Q: How does a nanobody grip a site where greasy side chains, exposed backbone and a polar cluster of histidines and glutamates lie side by side? The target is a metallopeptidase domain-containing protein.

Target sequence: MDFPRKLAESDALADVFELVKRAVDAVLGRNRGGLMLALADLGNSPQGFLGAFYPIASNVIVMNKVPLVRIRETNPELYRHYAFYVLLHEYLHALGFVDELACREQARRIAETLFGPEHLVTQVATDFSRFFPSLVFPDAAWQPQELSLEFVPGFDRGSASYFR

Starting nanobody: QVQLVESGGGLVQPGGSLRLSCAASGFTFSIYIMGWYRQAPGKQRELVARFLGRVLTNYADSVKGRFTISGDNAKNTVYLQMNSLKPEDTAVYYCNAERPRGVGSPPYDDYWGQGTQVTVSS

In silico complex, binder last:
């Protein structure tokens, strides 16, 4: 499979996630179904932020909307690469890679294997902090008073997650 | 300054009910993973119930169908409704606020309450 071309053809987050599942299966022989994606404002911090997370033993990946808005303003070509890496990282957590350092290294190796060392996905996976200026609002900090989840339709299409 | 204060523990007969409360101050808990853990004498602390955003819940198998976690954002308070209590539910129950761990997250700080004793005597 030509992963760089397939990623470049992807539009919706659900399409990117289907490619993430194929990537993990191709390199690790691992897969899982029954997942949902929720978007939420998880805040912004100039010193760091939460891009997404996977609550242990759940079926939901929660992605922060703030970096997605920021990417549109600063570096729109980064969107697919950021989305792929973020979903890959959290999918590995959902597969049981709970150690953060091990999860980051596994994501980096999958990216390098399928995209090569110079591809933007691999660069994001290798040095996430390099892209920080494109991901945060540099002069603001906030945390929302109430969590409002927006579920992405059609996520994890080849699995039982469509049946709840 | 972050504080979690539990209340509502006590002595109850098997089959009885209790409602635990955890009042949070010093942060807005809406984006924290809030949870209840318990520790019986001589055992490791174990998860009882967790939730995020009042829509994402997780229960230990041993309490499913008997315990319900809920929250009140206006009071910054998390509850654990415990029904059909059994002697094996006897433990100190702790409230926990956990920062989500994921891509880009800062170093983790977890917050714990002092605990409240629940005793189910046969």
């Amino acid at each position: 499979m030509d992963f760089p071309r397939k990623l470049a053809e992807s539009d919706a987050l659900a399409d990117v996630f289907e490619l993430v599942k194929r990537a993990v299966d191709a390199v690790l022989g691992r897969n899982r179904g029954g997942l949902m994606l929720a978007l939420a404002d998880l805040g912004n911090s100039p010193q760091g932020f939460l891009g997404a997370f996977y609550p242990i033993a759940s079926n939901v990946i929660v992605m922060n909307k703030v970096p997605l808005v920021r990417i549109r303003e600063t570096n729109p070509e980064l969107y697919r690469h950021y989305a792929f890496y973020v979903l890959l990282h959290e999918y590995l957590h959902a597969l049981g890679f709970v150690d953060e350092l091990a999860c980051r290294e596994q994501a980096r190796r999958i990216a390098e294997t399928l995209f090569g060392p110079e591809h933007l996905v691999t660069q994001v996976a290798t040095d996430f902090s390099r892209f920080f200026p494109s991901l945060v609002f540099p002069d603001a900090a906030w945390q929302p008073q109430e969590l409002s989840l927006e579920f992405v339709p059609g996520f994890d299409r080849g699995s039982a997650s469509y049946f709840r | 300054q972050v504080q979690l204060v539990e209340s509502g523990g006590g002595l109850v007969q098997p089959g009885g009910s209790l409602r635990l409360s955890c009042a949070a101050s010093g942060f807005t808990f809406s984006i924290y993973i809030m949870g209840w853990y318990r520790q019986a004498p001589g055992k490791q602390r174990e998860l009882v119930a967790r939730f995020l955003g009042r829509v994402l819940t997780n229960y230990a198998d041993s309490v499913k169908g008997r315990f319900t976690i809920s929250g009140d954002n206006a009071k910054n308070t998390v509850y654990l409704q415990m029904n059909s209590l059994k002697p094996e539910d006897t433990a100190v129950y702790y409230c926990n606020a956990e920062r989500p761990r994921g891509v880009g997250s800062p170093p983790y700080d977890d917050y714990w309450g002092q605990g409240t004793q629940v005793t189910v005597s046969s």

A: It has to cover nonpolar surface while finding hydrogen-bond partners for the polar groups it buries. All structures and binding effects here are predicted rather than measured. Numbering runs sequentially along each chain, and each variant is compared with the parent, the best design so far.

Q: Pick the word for predicted binding with L52I, G102F, P106Q and Y108W: stronger or weaker?

A: Much weaker. In the parent, L52 of CDR2 rests on target F53 and L147, while G102 of CDR3 lies close to target H89 and E90. The variant has no reliable bound structure. A phenyl ring may not fit where glycine sits, but any of the four changes could contribute.

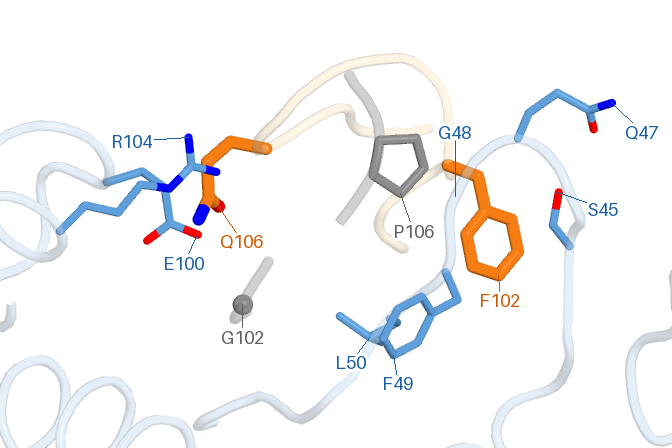
G102F and P106Q overlaid on the parent's pose near target F49, L50 and E100, with old side chains gray, new ones orange and target residues blue. Each close-up shows one of several predicted models, with close polar atoms joined by dashes; the text counts only contacts that most of the models share.

Q: What's the binding verdict on S30L?

A: Favorable: stronger predicted binding, making this the parent. In CDR1, serine hydrogen-bonds to the backbone of target P144 and Q145. Leucine gives up those bonds and lies against target P144, E146 and L147. Covering this loop is probably worth more than polar bonds that water can also supply.

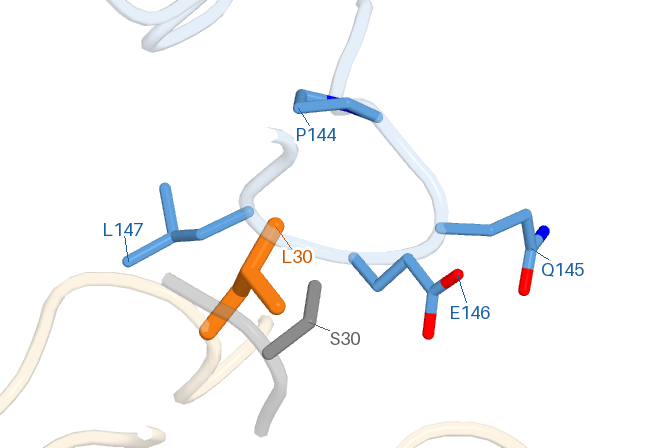
S30L beside target P144, Q145, E146 and L147.

Q: Is binding enhanced by R50I with P106H?

A: No, it is predicted to be greatly diminished. In CDR2, R50 hydrogen-bonds to the backbone of target I56, which an isoleucine side chain cannot do. Binder H106 gains a backbone bond to target F49 and contact with L50, but the pose shifts. Those gains apparently fail to offset the disruption.

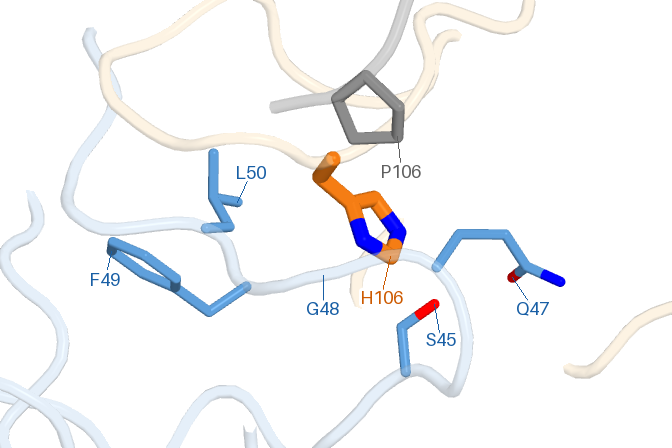
P106H near target Q47, F49 and L50.

Q: Would you classify I33L with P106Y as affinity-enhancing, affinity-reducing or neutral?

A: Strongly affinity-reducing, by prediction. The tyrosine settles against target G48, F49 and L50, but binder L33 only grazes target P55, where isoleucine fits closely. Binder V55 also loses its hold on target P55 and V60. The new CDR3 contact may come at the expense of that hydrophobic patch.

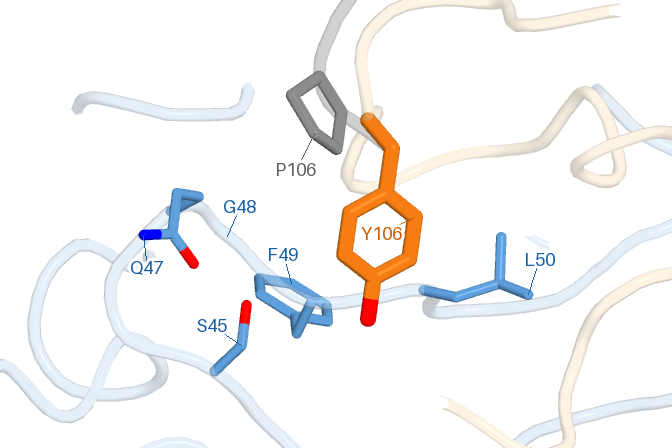
P106Y beside target G48, F49 and L50.

Q: Is R50K with L56K an upgrade?

A: No, a predicted downgrade. Lysine keeps the charge of binder R50 but loses its bond to target I56, suggesting that arginine's reach and geometry matter. The other lysine gives up leucine's contact with target S58, so either change could be responsible.

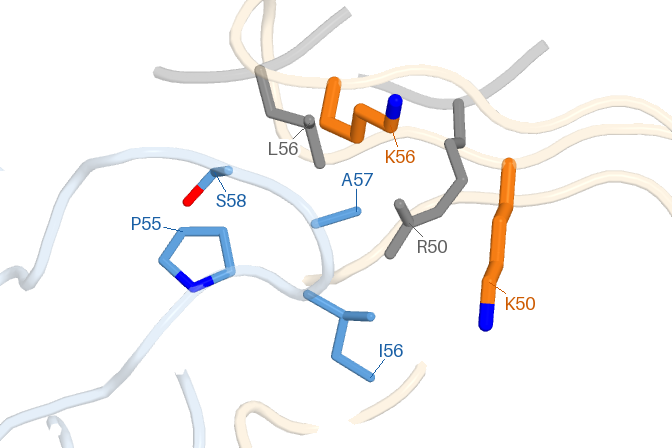
R50K and L56K near target I56, A57 and S58.

Q: Does combining I31M, I33Y, V103H and P106N improve binding?

A: No, the prediction is a large regression. Binder M31 reaches target L42, P144 and L147, and binder H103 keeps valine's backbone bonds while losing contact with target V86. The bond from binder R50 to target I56 disappears too. The larger side chains may unsettle the fit, though none is tested alone.

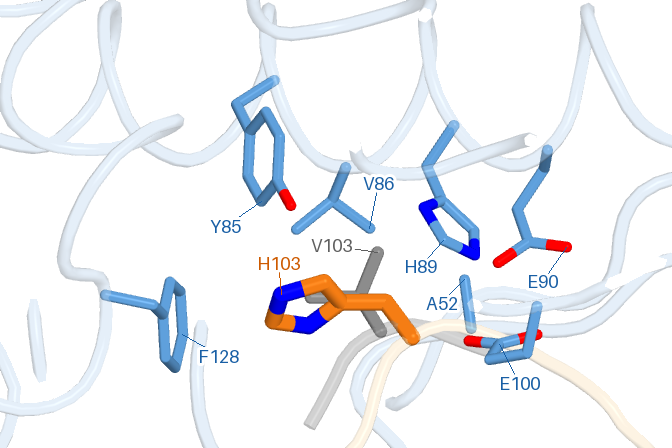
V103H among target Y85, V86, H89 and F128.

Q: Stronger or weaker with L52I and V103I?

A: Much weaker, as modelled. The parent's V103 nestles among target Y85, V86, H89 and F128, its backbone bonded to G51, A52 and E90. An extra carbon might crowd that pocket, or altered branching at binder position 52 might spoil the contact with target F53. With no dependable pose, both remain guesses.

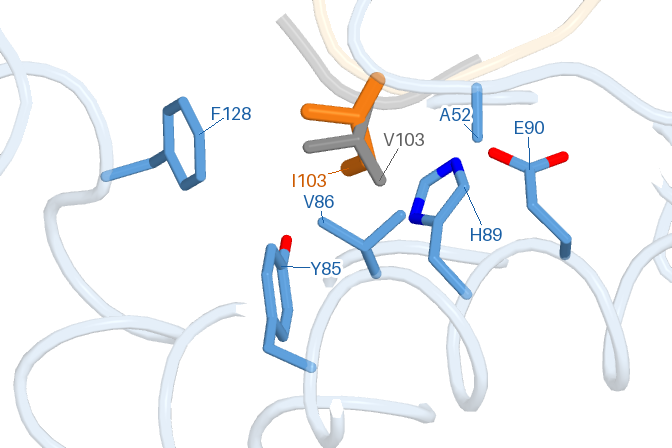
V103I with target V86, H89, E90 and F128.

Q: What's the verdict on R50L with N58V?

A: Unfavorable: weaker predicted binding. The leucine touches target I56 and the valine meets target A57 and S58, but arginine's hydrogen bond is gone, and binder L30 slips off target E146 and L147. Nonpolar contact seems a poor substitute for that bond.

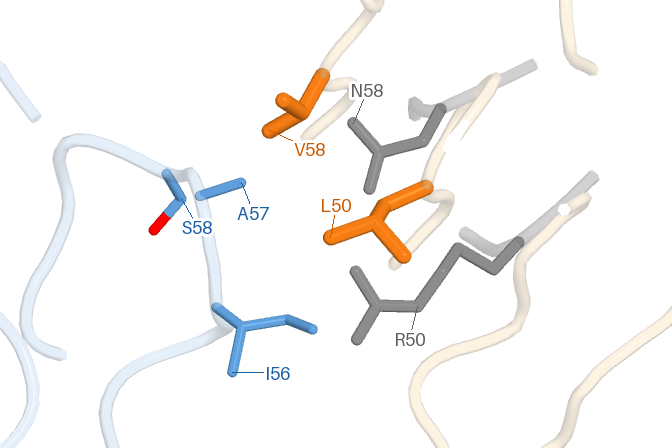
R50L and N58V beside target I56, A57 and S58.

Q: Does G102Q enhance binding?

A: No, computed binding is sharply diminished. Glutamine makes contacts of its own with target F49 and L50, including a hydrogen bond, yet neighboring binder V103 loses its backbone bonds to target G51 and A52. This lone change suggests that glycine's small size or flexibility lets CDR3 pair with the target strand.

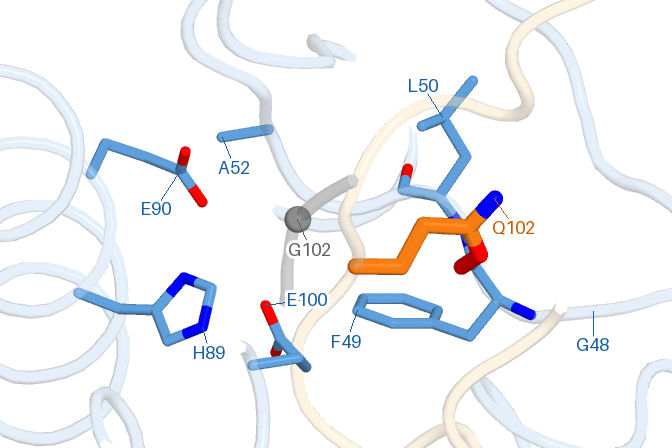
G102Q near target F49, L50, A52 and H89.

Q: How would you classify L56P?

A: As strongly affinity-reducing in the prediction. The parent's L56 leans on target S58, whereas the variant cannot be placed with confidence. Proline restricts the backbone and removes an amide hydrogen, so it may distort CDR2.

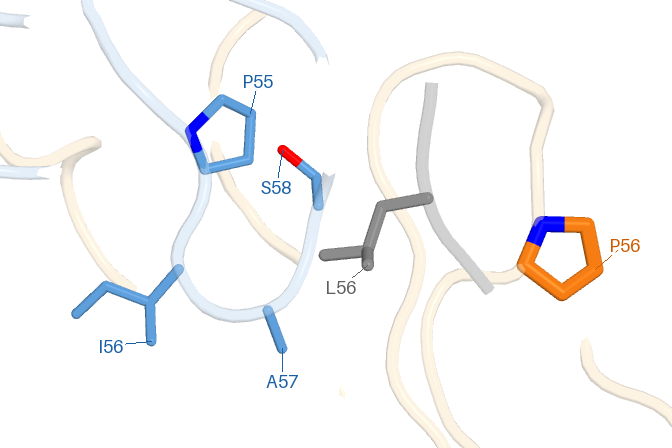
L56P overlaid on the parent's pose near target I56, A57 and S58.

Q: Is I33F with G104A an upgrade?

A: No, a steep predicted downgrade. Phenylalanine still meets target P55, but binder R50 loses its hydrogen bond and binder V55 leaves target P55 and V60. The alanine merely brushes target F128. The bulkier ring may displace CDR2, though a cost from replacing glycine is also possible.

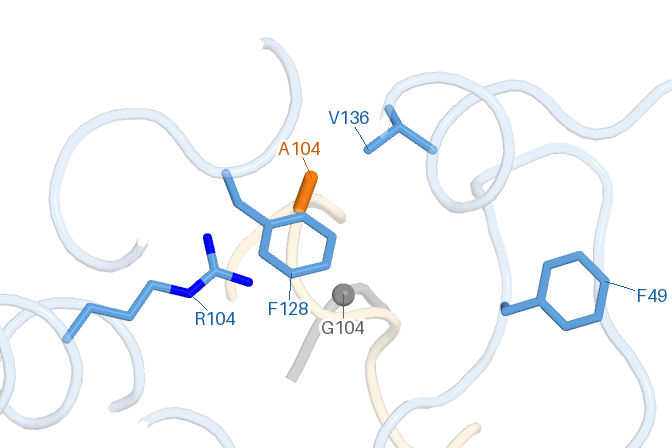
G104A near target F49, R104 and F128.

Q: Does R101A with G104Y represent an improvement?

A: No, a regression in predicted binding. Binder A101 gains a backbone bond to target Y54 and contact with H93, both only loosely approached by the arginine. Tyrosine, like glycine before it, hardly engages target F49 and L50. These contacts do not explain the decline.

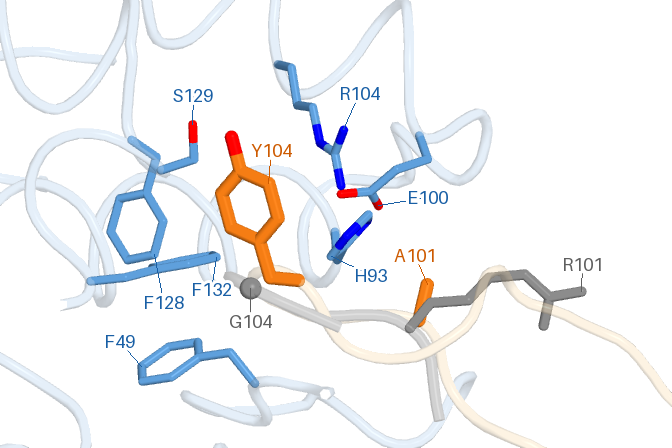
R101A and G104Y with target F49, H93, E100 and F128.

Q: Which word fits L56A, R101K, V103E and G104K together: stronger or weaker?

A: Weaker, by a wide predicted margin. No trustworthy pose emerges. Glutamate would bring a negative charge into valine's largely nonpolar pocket, close to target E90. That is a plausible penalty, but it cannot be separated from the other changes.

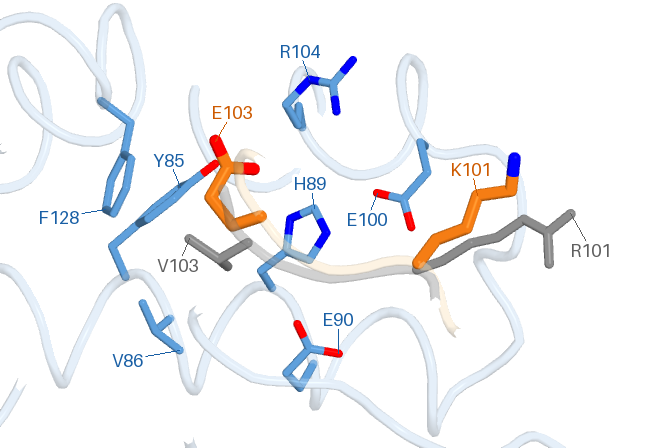
V103E and R101K near target V86, H89, E90 and E100.

Q: What's the verdict on V55I with Y108R?

A: Favorable: binding is predicted to strengthen, and both changes join S30L in the parent. Binder V55 touches target P55 and V60, while the larger isoleucine spans target V60 and L149. Binder I31 also gains target F53, and binder L52 gains target P55. Position 108 makes no lasting contact either way, so better hydrophobic fit around CDR2 is the likelier, unproven, explanation.

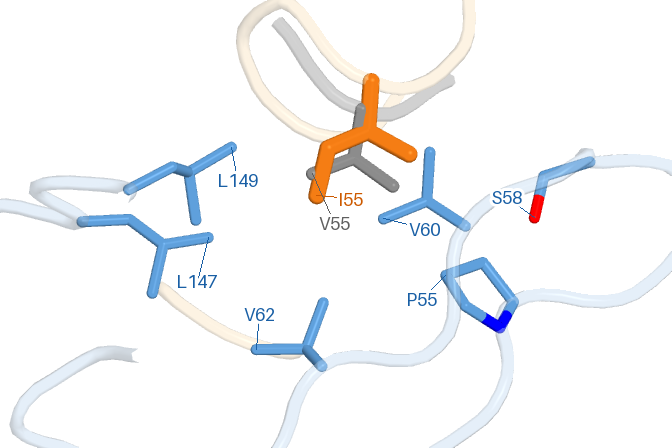
V55I among target P55, V60 and L149.

Q: Is binding enhanced by L30S with I55V?

A: No, it is expected to fall greatly. Serine regains a backbone bond to target P144 but lacks leucine's contact with L147. Valine still touches target V60 and L149, yet binder I31, R50 and L56 all lose contacts. Together, the larger residues appear to steady the wider interface.

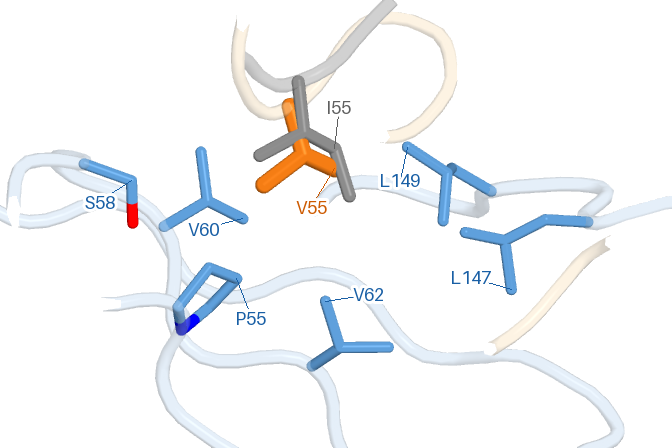
I55V among target P55, V60 and L149.

Q: Is P106I affinity-enhancing, affinity-reducing or neutral?

A: About neutral in the prediction, so the parent stays. Neither proline nor isoleucine holds a steady contact with the target here, which probably explains the tolerance.

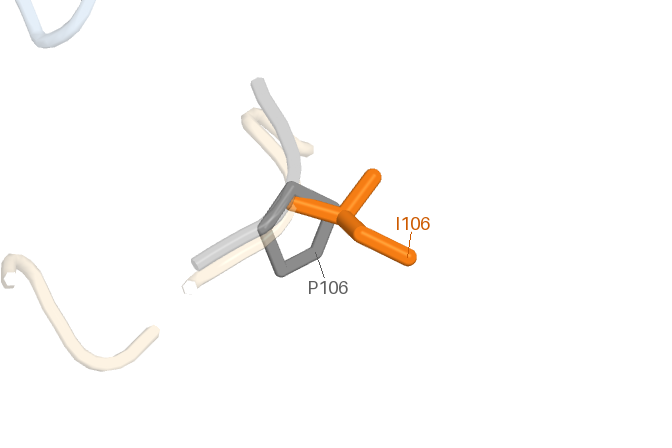
P106I, with no target residue close enough to be drawn.

Q: Is the combination of I33T, R54G, V103A and S105K an upgrade?

A: Yes, a large predicted upgrade, and all four changes are kept. Alanine gives up valine's contacts with target Y85 and F128 but retains V86, H89 and the backbone bonds. Binder K105 pairs its backbone with target F49, which the parent's serine only skims. Binder G102 gains a bond to target H89, and binder P106 meets target E100.

Threonine loosens the contact with target P55, and glycine replaces an arginine that has no steady partner. A smaller residue at binder position 103 may let CDR3 seat better, but no change can be credited individually.

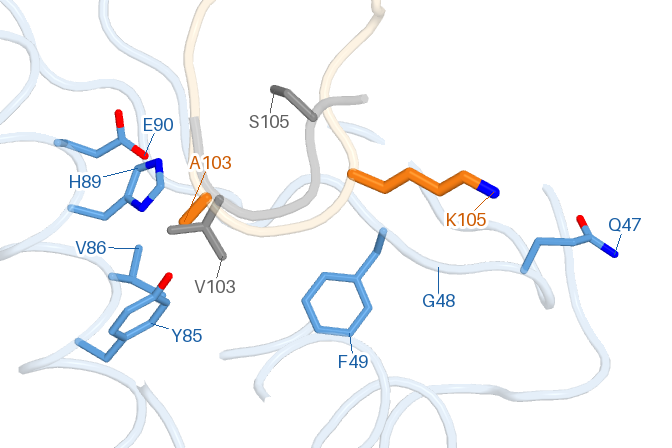
V103A and S105K with target F49, V86, H89 and E90.

Q: Which design comes out best overall?

A: That last variant, predicted to bind far better than the start, with a confidently modelled interface. It carries S30L, I33T, R54G, V55I, V103A, S105K and Y108R.

Final sequence: QVQLVESGGGLVQPGGSLRLSCAASGFTFLIYTMGWYRQAPGKQRELVARFLGGILTNYADSVKGRFTISGDNAKNTVYLQMNSLKPEDTAVYYCNAERPRGAGKPPRDDYWGQGTQVTVSS

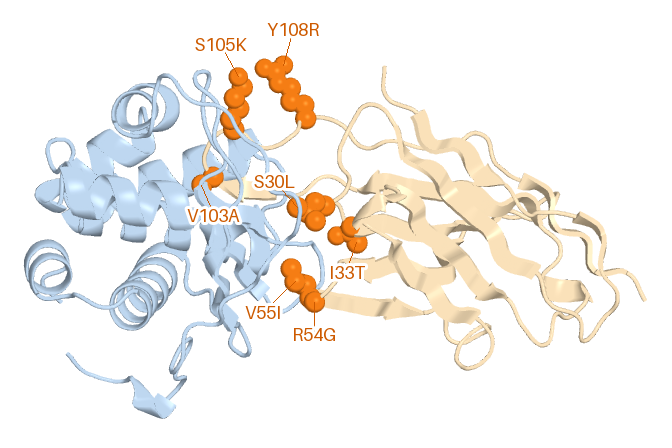
The final complex, with the target pale blue, the binder pale orange and side chains that differ from the start as orange spheres.

Q: So what does this target want from a binder?

A: The predictions favor a CDR3 that binds through its backbone: R101 to target Y54, A103 to target G51, A52 and E90, and K105 to target F49. Small residues suit its center, with glycine at 102 and 104 and alanine at 103.

Around it, they favor aliphatic side chains: leucine at 30 against the target loop from P144 to L147, I31 and L52 on target F53, and isoleucine at 55 against target P55, V60 and L149. Arginine at 50 supplies a hydrogen bond to the backbone of target I56.

They disfavor glutamine at binder position 102 and proline at 56, each tested alone. Less directly, combined changes argue against replacing R50, enlarging position 33, or adding bulk or charge at 103 and 104. New contacts tend not to pay when they cost the backbone pairing or the hydrophobic fit already in place.